# Mutating a minibinder against a DUF4268 protein

The target is a DUF4268 domain-containing protein from Methanosphaera.

Target sequence: MKLSNVKKSLAHLSLKINTQKKHILTQIWIKNNNELFEYLFTNKETIEEELGFELFWRNKENNKSSTIGIRRNIDSIKKDNWDEYIKWHIDMGEKFNKVFTPIIKEFENEHC

Starting binder: SEEEKMKKVVKKGFKEFAKKRGGSLSPETIRLLYKWLYKVVKAYFKADEAEEKKKKGKKKKEKEKDKEEESVKFPLMDDEEEEEEEEE

Predicted structure:
């Protein structure tokens, strides 16, 4: 029996809904680990090619966390729109998990 | 109830999701996807509820920064085949 999880203290997938700014968002959230961010950034072109789209890459200056992700503008959070937005979140979360997890686990094995 | 409404939305979404992905998903992967979908749907219900309260109630709760942001965390994990090690 084996479990192949990335440590929760290292990074996780974050999905967000912002009704004020009218966007939904899927991102990798990295907890205070500049080395991991740089490791992923070195793989930026490969990651974006595998996903099929460009991402934002934010290493918050002197912050405790970093984020890598994508936003989608929405009209409103009305239930008529939920099917489309929920599908987007699930599709993106699955894609992010598939692309990022092996790379982050590779980092984890080399640095933990 | 609200829980039944959520389950309905989840069931509908899962049917469409499974249809799109085809049939070769492991039971573990299916369970993880269901958990993701349930959490995501729950977040949409919470976001809608918060918007409804602002529009109708006006019960000021110090919304200096009317930032209605719902966030859901998911662990990152491999989706590897698990037949070699499942032996319950």
């Amino acid at each position: 029996m084996k479990l192949s999880n990335v440590k929760k203290s290292l990074a996780h997938l974050s999905l967000k809904i912002n009704t004020q700014k009218k966007h939904i968002l899927t991102q990798i959230w990295i907890k205070n680990n500049n080395e991991l961010f740089e490791y992923l950034f070195t793989n930026k072109e490969t990651i974006e090619e595998e996903l099929g789209f460009e991402l934002f890459w934010r290493n918050k200056e002197n912050n405790k966390s970093s984020t890598i992700g994508i936003r989608r503008n929405i009209d409103s959070i009305k239930k008529d729109n939920w099917d489309e937005y929920i599908k987007w979140h699930i599709d993106m979360g699955e894609k992010f998990n598939k692309v990022f997890t092996p790379i982050i686990k590779e980092f984890e094995n080399e640095h933990c | 109830s609200e829980e039944e409404k959520m389950k309905k939305v989840v069931k509908k979404g899962f049917k469409e999701f499974a249809k799109k992905r085809g049939g070769s998903l492991s039971p573990e992967t299916i369970r993880l996807l269901y958990k993701w979908l349930y959490k995501v749907v729950k977040a949409y219900f919470k976001a809608d509820e918060a918007e409804e309260k602002k529009k109708k109630g006006k019960k000021k709760k110090e919304k200096e920064k009317d930032k209605e942001e719902e966030s859901v965390k998911f662990p990152l994990m491999d989706d590897e085949e698990e037949e070699e090690e499942e032996e319950e």

All structures and binding outcomes here are computer predictions, not measurements.

## Y44H+E51R+L76Y

Compared with the starting binder, does Y44H+E51R+L76Y improve predicted binding?

Result: No, predicted binding declines sharply, and the mutant cannot be placed reliably. Originally, the binder's Tyr44 hydrogen-bonds to the target's His89 amid a hydrophobic patch, Glu51 hydrogen-bonds to target Thr19, and Leu76 packs near target Ile28. Histidine may suit that patch poorly, but any of the mutations could be responsible.

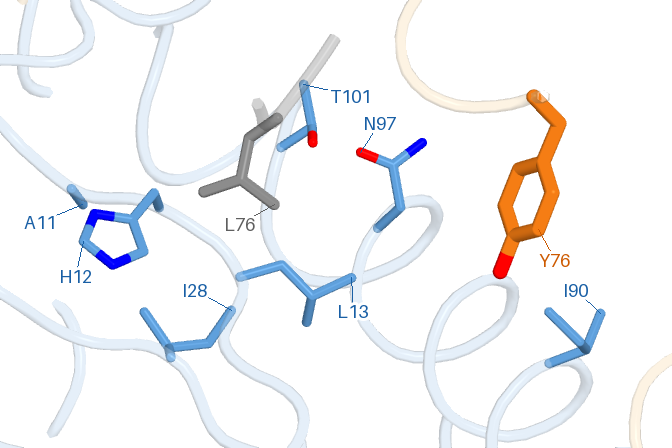
L76Y laid onto the earlier pose near target His12, Ile28 and Asn97, with the old side chain gray, the new orange and target residues blue. Dashes in these pictures mark polar contacts in a single prediction; the text goes by what most predictions agree on, which may be fewer bonds.

## K12R+Y44L+E51L+E70F

If K12R+Y44L+E51L+E70F were the only difference from the best design so far, would predicted binding remain the same?

Result: No, it would increase. On the binder's second helix, Leu44 gives up tyrosine's hydrogen bond but still packs against target Ile17, Trp82 and Ile86, while Leu51 trades its predecessor's hydrogen bond for contact with target Ile77. Binder Arg12 keeps the salt bridge to target Asp83 and adds packing, and Phe70 preserves the backbone bond to target Ile17. A better hydrophobic match may explain the gain. All four mutations carry forward.

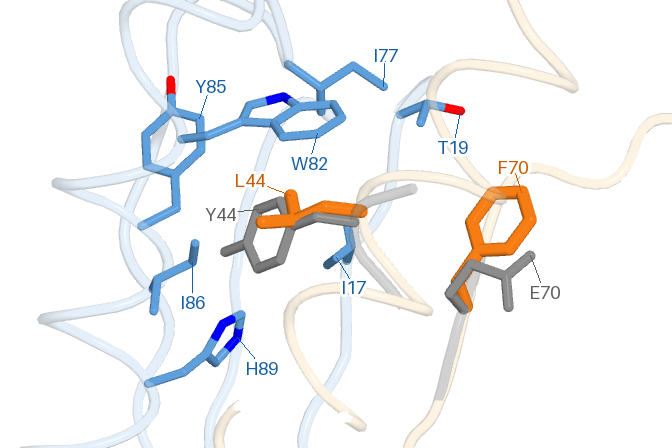
Y44L and E70F near target Ile17, Thr19, Trp82 and Ile86.

## F45Y+K73H+M77L

Judge the F45Y+K73H+M77L mutant: does predicted binding drop?

Result: Yes, it drops steeply. Binder Tyr45 still rests on target Trp82, but His73 exchanges packing on target His12 for a hydrogen bond to Ser14. In the binder's loop, Leu77 loses the backbone bond to target Thr101, and neighboring Leu76 leaves target His12 and Ile28. The loop may be less well anchored.

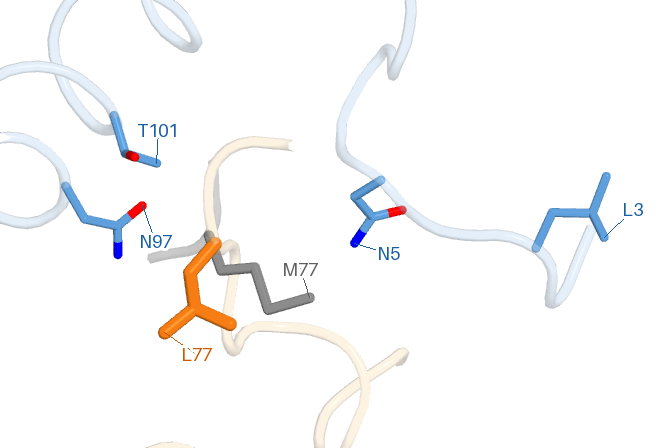
M77L near target Asn5, Asn97 and Thr101.

## K11R+L51E+K73H+F74L

Against the best design so far, does K11R+L51E+K73H+F74L improve predicted binding?

Result: No, predicted binding declines greatly, with no dependable pose. L51E restores a charge where leucine packs against target Ile77. K73H and F74L alter the binder strand beside target His12, Leu13 and Leu15, while binder Lys11 has no steady contact to lose. The effects cannot be separated.

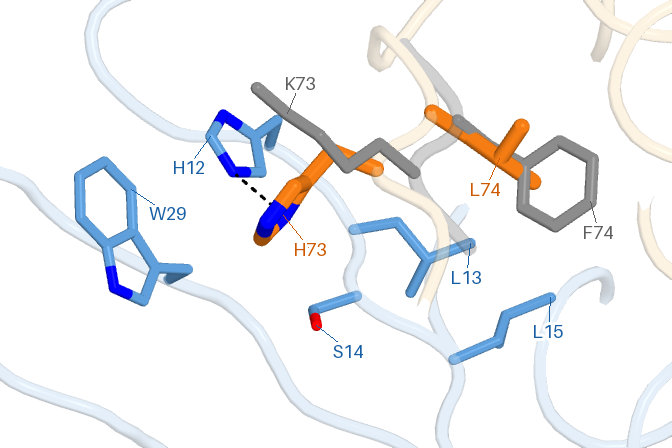
F74L and K73H beside target His12, Leu13, Ser14 and Leu15.

## V40S+M77L+E81A

With V40S+M77L+E81A as the only change, would predicted binding remain the same?

Result: No, it would decrease sharply, leaving the pose uncertain. Binder Val40 packs against target Ile86 and His89, which small, polar serine would probably cover poorly. Binder Met77 bonds through its backbone to target Asn97 and Thr101, whereas Glu81 makes no lasting contact.

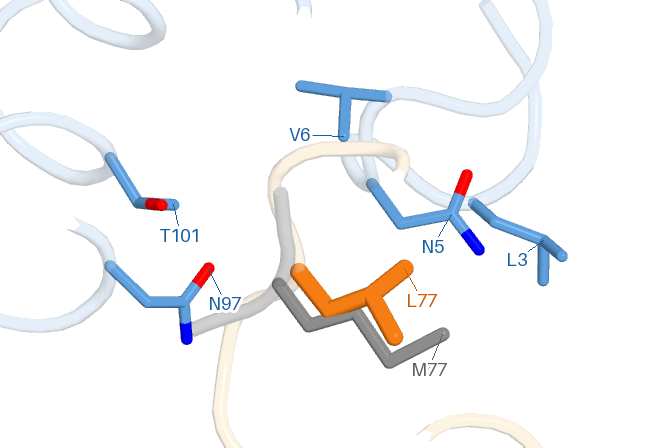
M77L beside target Val6, Asn97 and Thr101.

## V40F+F70M+E83Y

Judge V40F+F70M+E83Y: does predicted binding drop?

Result: Yes, it drops heavily, and no convincing complex emerges. Phenylalanine may crowd the space binder Val40 fills against target Ile86 and His89. Binder Phe70 holds target Ile17 through its backbone, which methionine could also do, and binder Glu83 has no steady partner.

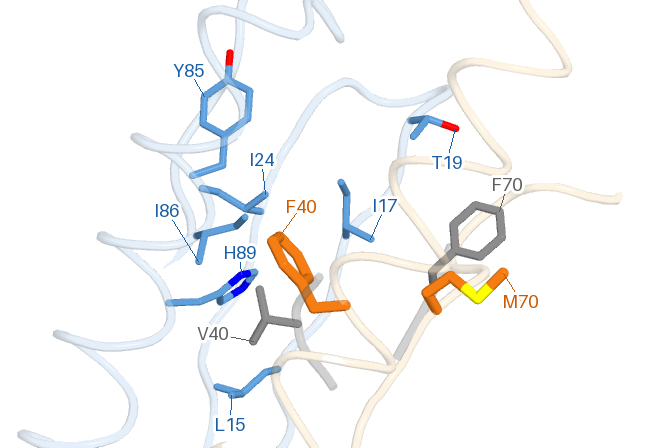
V40F and F70M near target Ile17, Ile86 and His89.

## L33Y+L37A+F74L

Compared with the best design so far, does L33Y+L37A+F74L improve predicted binding?

Result: Yes, predicted binding improves greatly. Binder Leu33 only grazes target Ile90, whereas tyrosine packs against it and hydrogen-bonds to target Glu94, suiting a spot where hydrophobic and charged surfaces meet. A helical turn away, Ala37 largely withdraws from target Ile90, perhaps making room for the ring.

Binder Leu74 loses packing on target Leu13 but keeps the backbone bond to it and the contact with Leu15. F74L also appears in an earlier mutant that falls, so credit belongs to the combination. All three mutations carry forward.

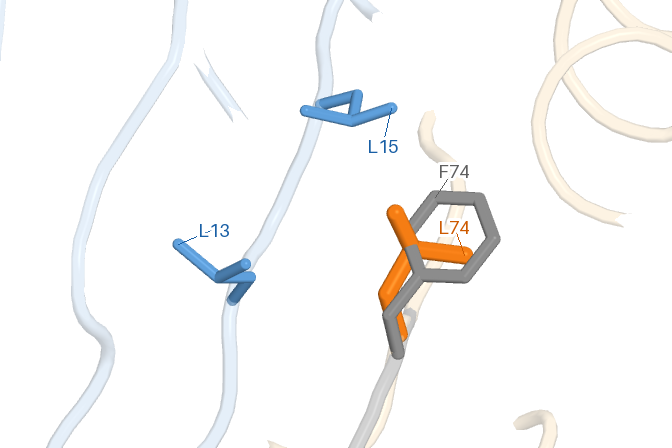
F74L beside target Leu13 and Leu15.

## K20R+V72L+K73L+E88R

If only K20R+V72L+K73L+E88R set a mutant apart from the best design so far, would predicted binding remain the same?

Result: No, it would fall far, with no trustworthy pose. Binder Val72 pairs with target Leu15, and Lys73 lies against target His12. Leucine favors strands less than valine does, which may weaken the pairing. K20R retains a positive charge near target Lys87, and binder Glu88 has no steady contact.

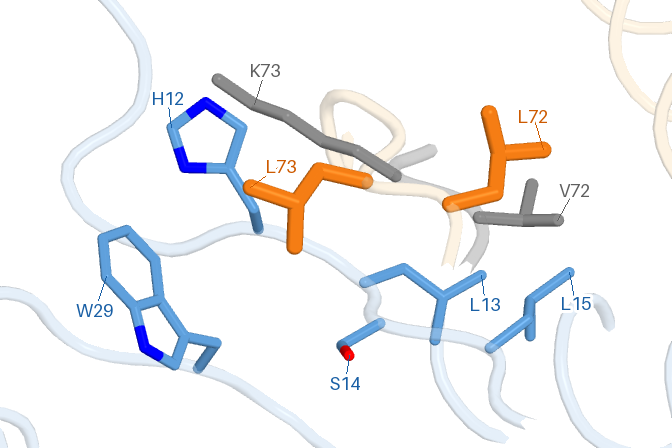
K73L and V72L beside target His12, Ser14 and Leu15.

## F17V+A43P+E69D+L76R

Judge F17V+A43P+E69D+L76R: does predicted binding drop?

Result: Yes, it drops sharply, and the binder's placement is unclear. Proline may disrupt the binder's second helix, and valine shrinks the side chain covering target Ile90. E69D shortens the salt-bridge partner of target Lys16, while L76R brings charge to a site that packs against target Ala11 and Ile104.

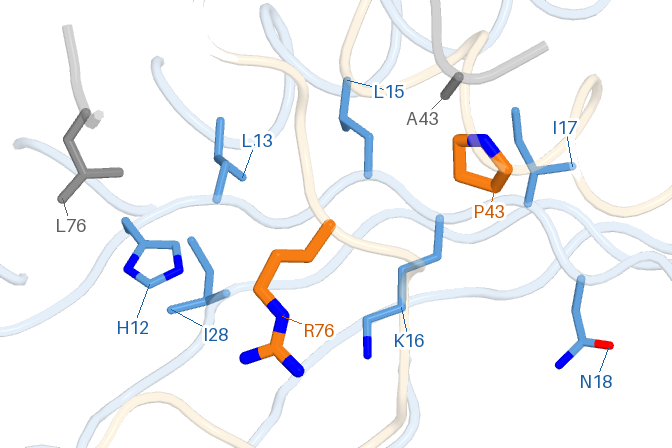
L76R and A43P laid onto the earlier pose near target His12, Ile17 and Ile28.

## R12Q+F14Q+D48N

Relative to the best design so far, does R12Q+F14Q+D48N improve predicted binding?

Result: No, predicted binding declines steeply, without a credible pose. Neutral glutamine cannot reproduce binder Arg12's salt bridge to target Asp83. Binder Phe14 only brushes target Ile90 but might support the binder's own fold. D48N neutralizes a residue resting on target Trp82.

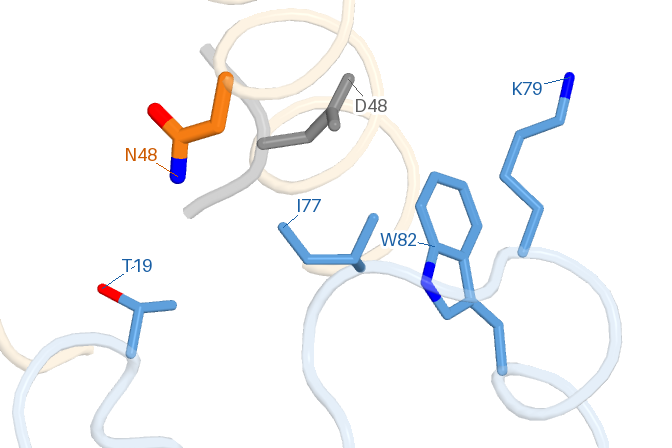
D48N near target Lys79 and Trp82.

## F14M+V40Y+D48E+E68L

With only F14M+V40Y+D48E+E68L changed, would predicted binding remain the same?

Result: No, it would decrease greatly. Binder Tyr40 adds packing and a hydrogen bond to target His89, and Glu48 forms a salt bridge with target Lys79. Meanwhile, binder Met14 leaves target Ile90, Leu68 loses packing on target Asn18, and Asp78 stops packing on target Lys105. These contacts do not explain so large a fall.

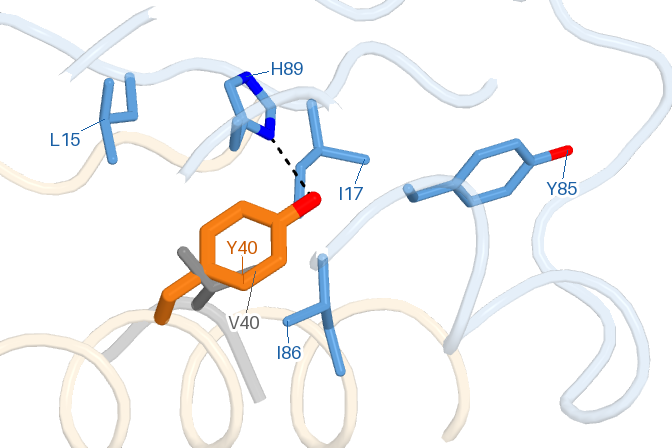
V40Y near target Ile17, Tyr85, Ile86 and His89.

## G13F+R21G+A43L+L51F

Judge G13F+R21G+A43L+L51F: does predicted binding drop?

Result: Yes, it drops a long way. Binder Phe13 gains packing on target Ile86, Lys87 and Ile90, and Leu43 on target Leu15 and Ile17. However, R21G removes the salt bridge to target Glu94, and binder Phe51 loses target Thr19. The added bulk may unsettle the helices, and glycine is itself a poor helix former.

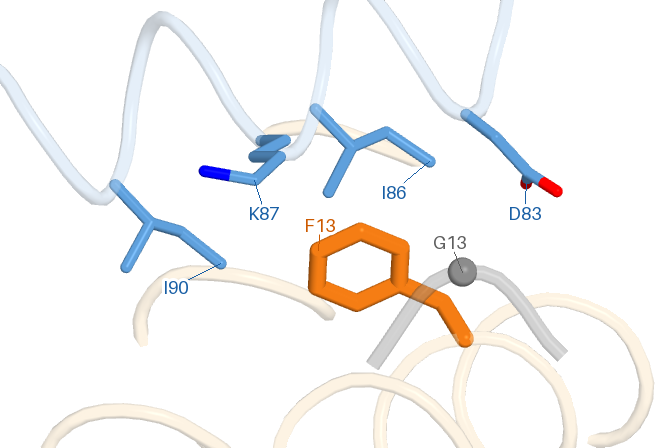
G13F near target Ile86, Lys87 and Ile90.

## W36Y+E68N+K73H

Compared with the best design so far, does W36Y+E68N+K73H improve predicted binding?

Result: No, predicted binding declines sharply, and the pose is unresolved. Binder Trp36 covers target Ile90, Gly93 and Glu94, a surface tyrosine may fill less well. E68N shortens a side chain lying against target Asn18 and Gln20. K73H, beside target His12, again accompanies a fall, though never on its own.

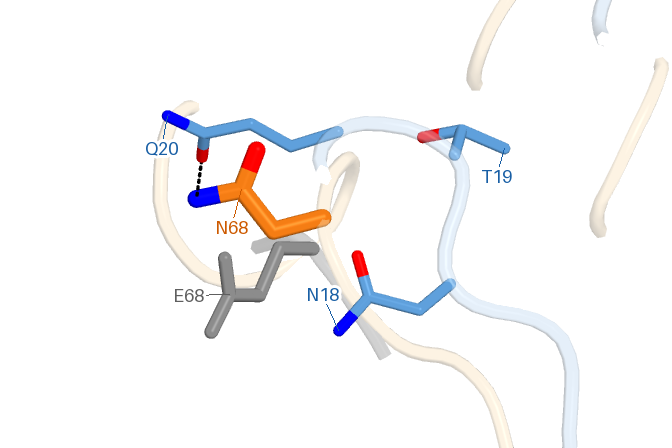
E68N beside target Asn18, Thr19 and Gln20.

## V9A+K20R+K67G+L76F

If V9A+K20R+K67G+L76F were the only difference, would predicted binding remain the same?

Result: No, it would decrease substantially. Binder Arg20 gains a salt bridge to target Asp91, and Phe76 trades target Ala11 for Ile28 and Asn97. But binder Ala9 nearly loses target Trp82, Arg12 stops packing on target Asp83, and Gly67 drops a faint contact with target Thr19. A looser first helix is one possible cause.

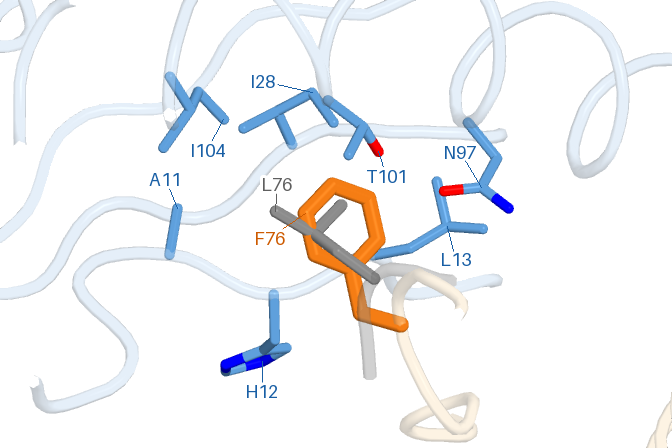
L76F near target His12, Ile28, Asn97 and Ile104.

## E16D+D66E+E68S+L76W

Judge E16D+D66E+E68S+L76W: does predicted binding drop?

Result: No, it holds about steady. Binder Trp76 hydrogen-bonds to the backbone of target Ala11 and adds packing on Ile28 and Asn97. Binder Ser68 keeps the backbone bonds to target Thr19 but loses Asn18, Asp16 sits near the like-charged target Asp83, and Glu66 loses a slight touch on target Gln20. Gains and losses may cancel. These mutations are not carried forward.

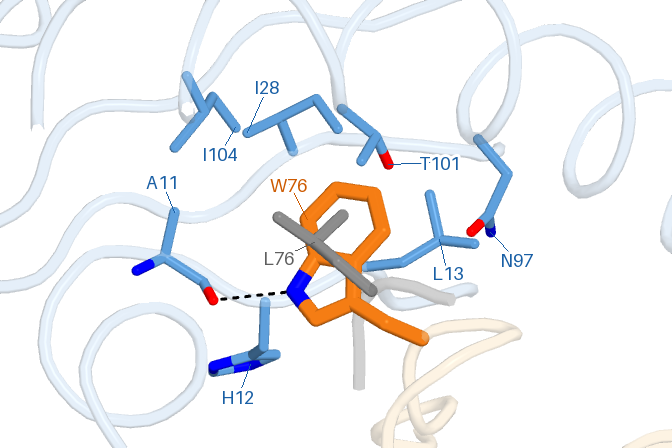
L76W near target Ala11, His12, Ile28 and Ile104.

## G13E+E68V+E86T

Against the best design so far, does G13E+E68V+E86T improve predicted binding?

Result: No, predicted binding declines greatly. Binder Glu13 packs on target Ile86 and Lys87 but brings negative charge near Asp83, and binder Tyr33 loses its packing on target Ile90. Repulsion or crowding may be responsible. Binder Val68 keeps target Thr19 and loses Asn18, much as serine does, while position 86 remains without a steady contact.

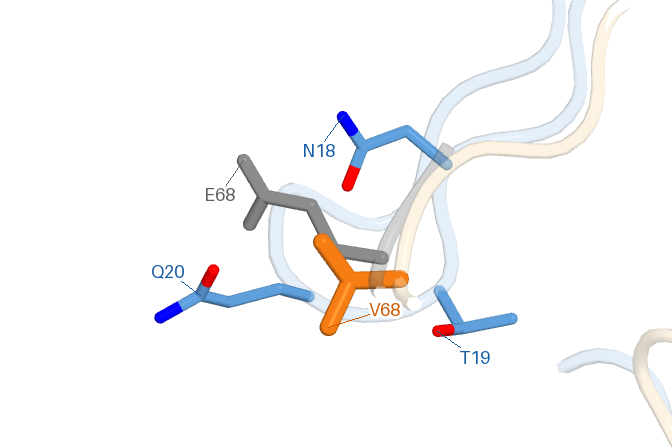
E68V beside target Asn18, Thr19 and Gln20.

## L44N+D48S+L76H

With L44N+D48S+L76H as the sole difference, would predicted binding remain the same?

Result: No, it would decrease steeply, with no reliable pose. Asparagine probably suits target Ile17, Trp82 and Ile86 less well than binder Leu44 does. D48S shortens another contact with target Trp82, and L76H adds polarity where leucine meets target Ala11 and Ile104.

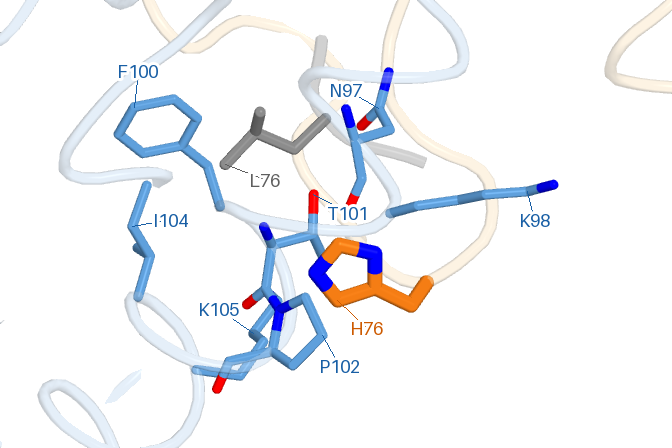
L76H laid onto the earlier pose near target Asn97, Thr101 and Ile104.

## E16D+Y33L+A47D

Judge E16D+Y33L+A47D: does predicted binding drop?

Result: Yes, it drops sharply, and the pose shifts. Binder Leu33 loses tyrosine's hydrogen bond to target Glu94 and most of its contact with Ile90, while Trp36 moves from target Ile90 and Gly93 to Leu15 and His89. Binder Asp16 gains a salt bridge to target Lys87. Tyr33 may steady the helix, although A47D, placing charge where alanine skims target Ile77, could also contribute.

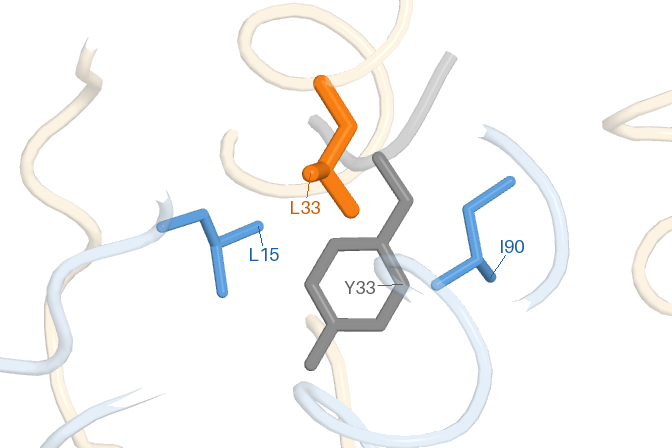
Y33L near target Leu15 and Ile90, with the old binder laid onto the new pose.

## F17D+W36Y+A47Q

Compared with the best design so far, does F17D+W36Y+A47Q improve predicted binding?

Result: No, predicted binding declines greatly, and the binder finds no clear position. F17D replaces a ring packed on target Ile90 and Asp91 with an acid, probably a poor match for both. W36Y shrinks another ring covering target Ile90, and A47Q adds polar bulk near target Thr19 and Ile77.

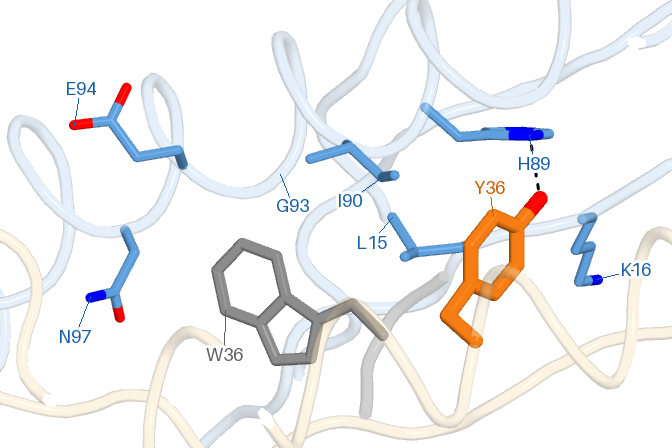
W36Y near target Ile90, Gly93 and Glu94.

## The overall best design

The best design carries K12R+L33Y+L37A+Y44L+E51L+E70F+F74L. It has a confidently modelled interface and is predicted to bind far better than the starting binder.

Final binder: SEEEKMKKVVKRGFKEFAKKRGGSLSPETIRLYYKWAYKVVKALFKADEALEKKKKGKKKKEKEKDKEEFSVKLPLMDDEEEEEEEEE

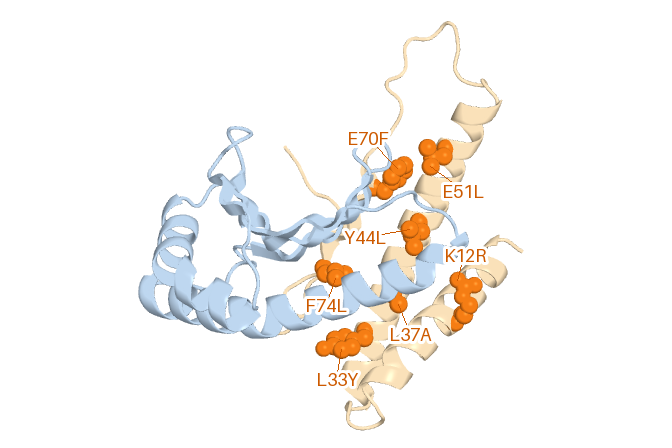
The whole final complex, with the target pale blue, the binder pale orange and side chains that differ from the start as orange spheres.

## What this target wants

The predictions favor hydrophobic coverage of the target's Trp82, Ile86 and Ile90. The binder supplies compact Val9, Val40 and Leu44 toward the first two, and aromatic Phe17, Tyr33 and Trp36 at the third, with small Ala37 alongside. Binder Leu51 extends the coverage to target Ile77.

They also favor backbone pairing of binder positions 68, 70, 72 and 74 with target Thr19, Ile17, Leu15 and Leu13, followed by a hydrophobic residue at 76, where leucine and tryptophan appear in comparable designs. Around the edges, binder Arg12, Arg21, Glu69 and Asp79 complement target Asp83, Glu94, Lys16 and Lys105, and Tyr33 hydrogen-bonds to target Glu94.

Because mutations always come in groups, the cautions are inferences. The predictions disfavor mutants with polar replacements at binder positions 17, 40 or 44, large rings at 40, anything tried in place of Gly13, Trp36 or Lys73, or a proline or glycine introduced into a helix. Extra contacts alone do not ensure better predicted binding.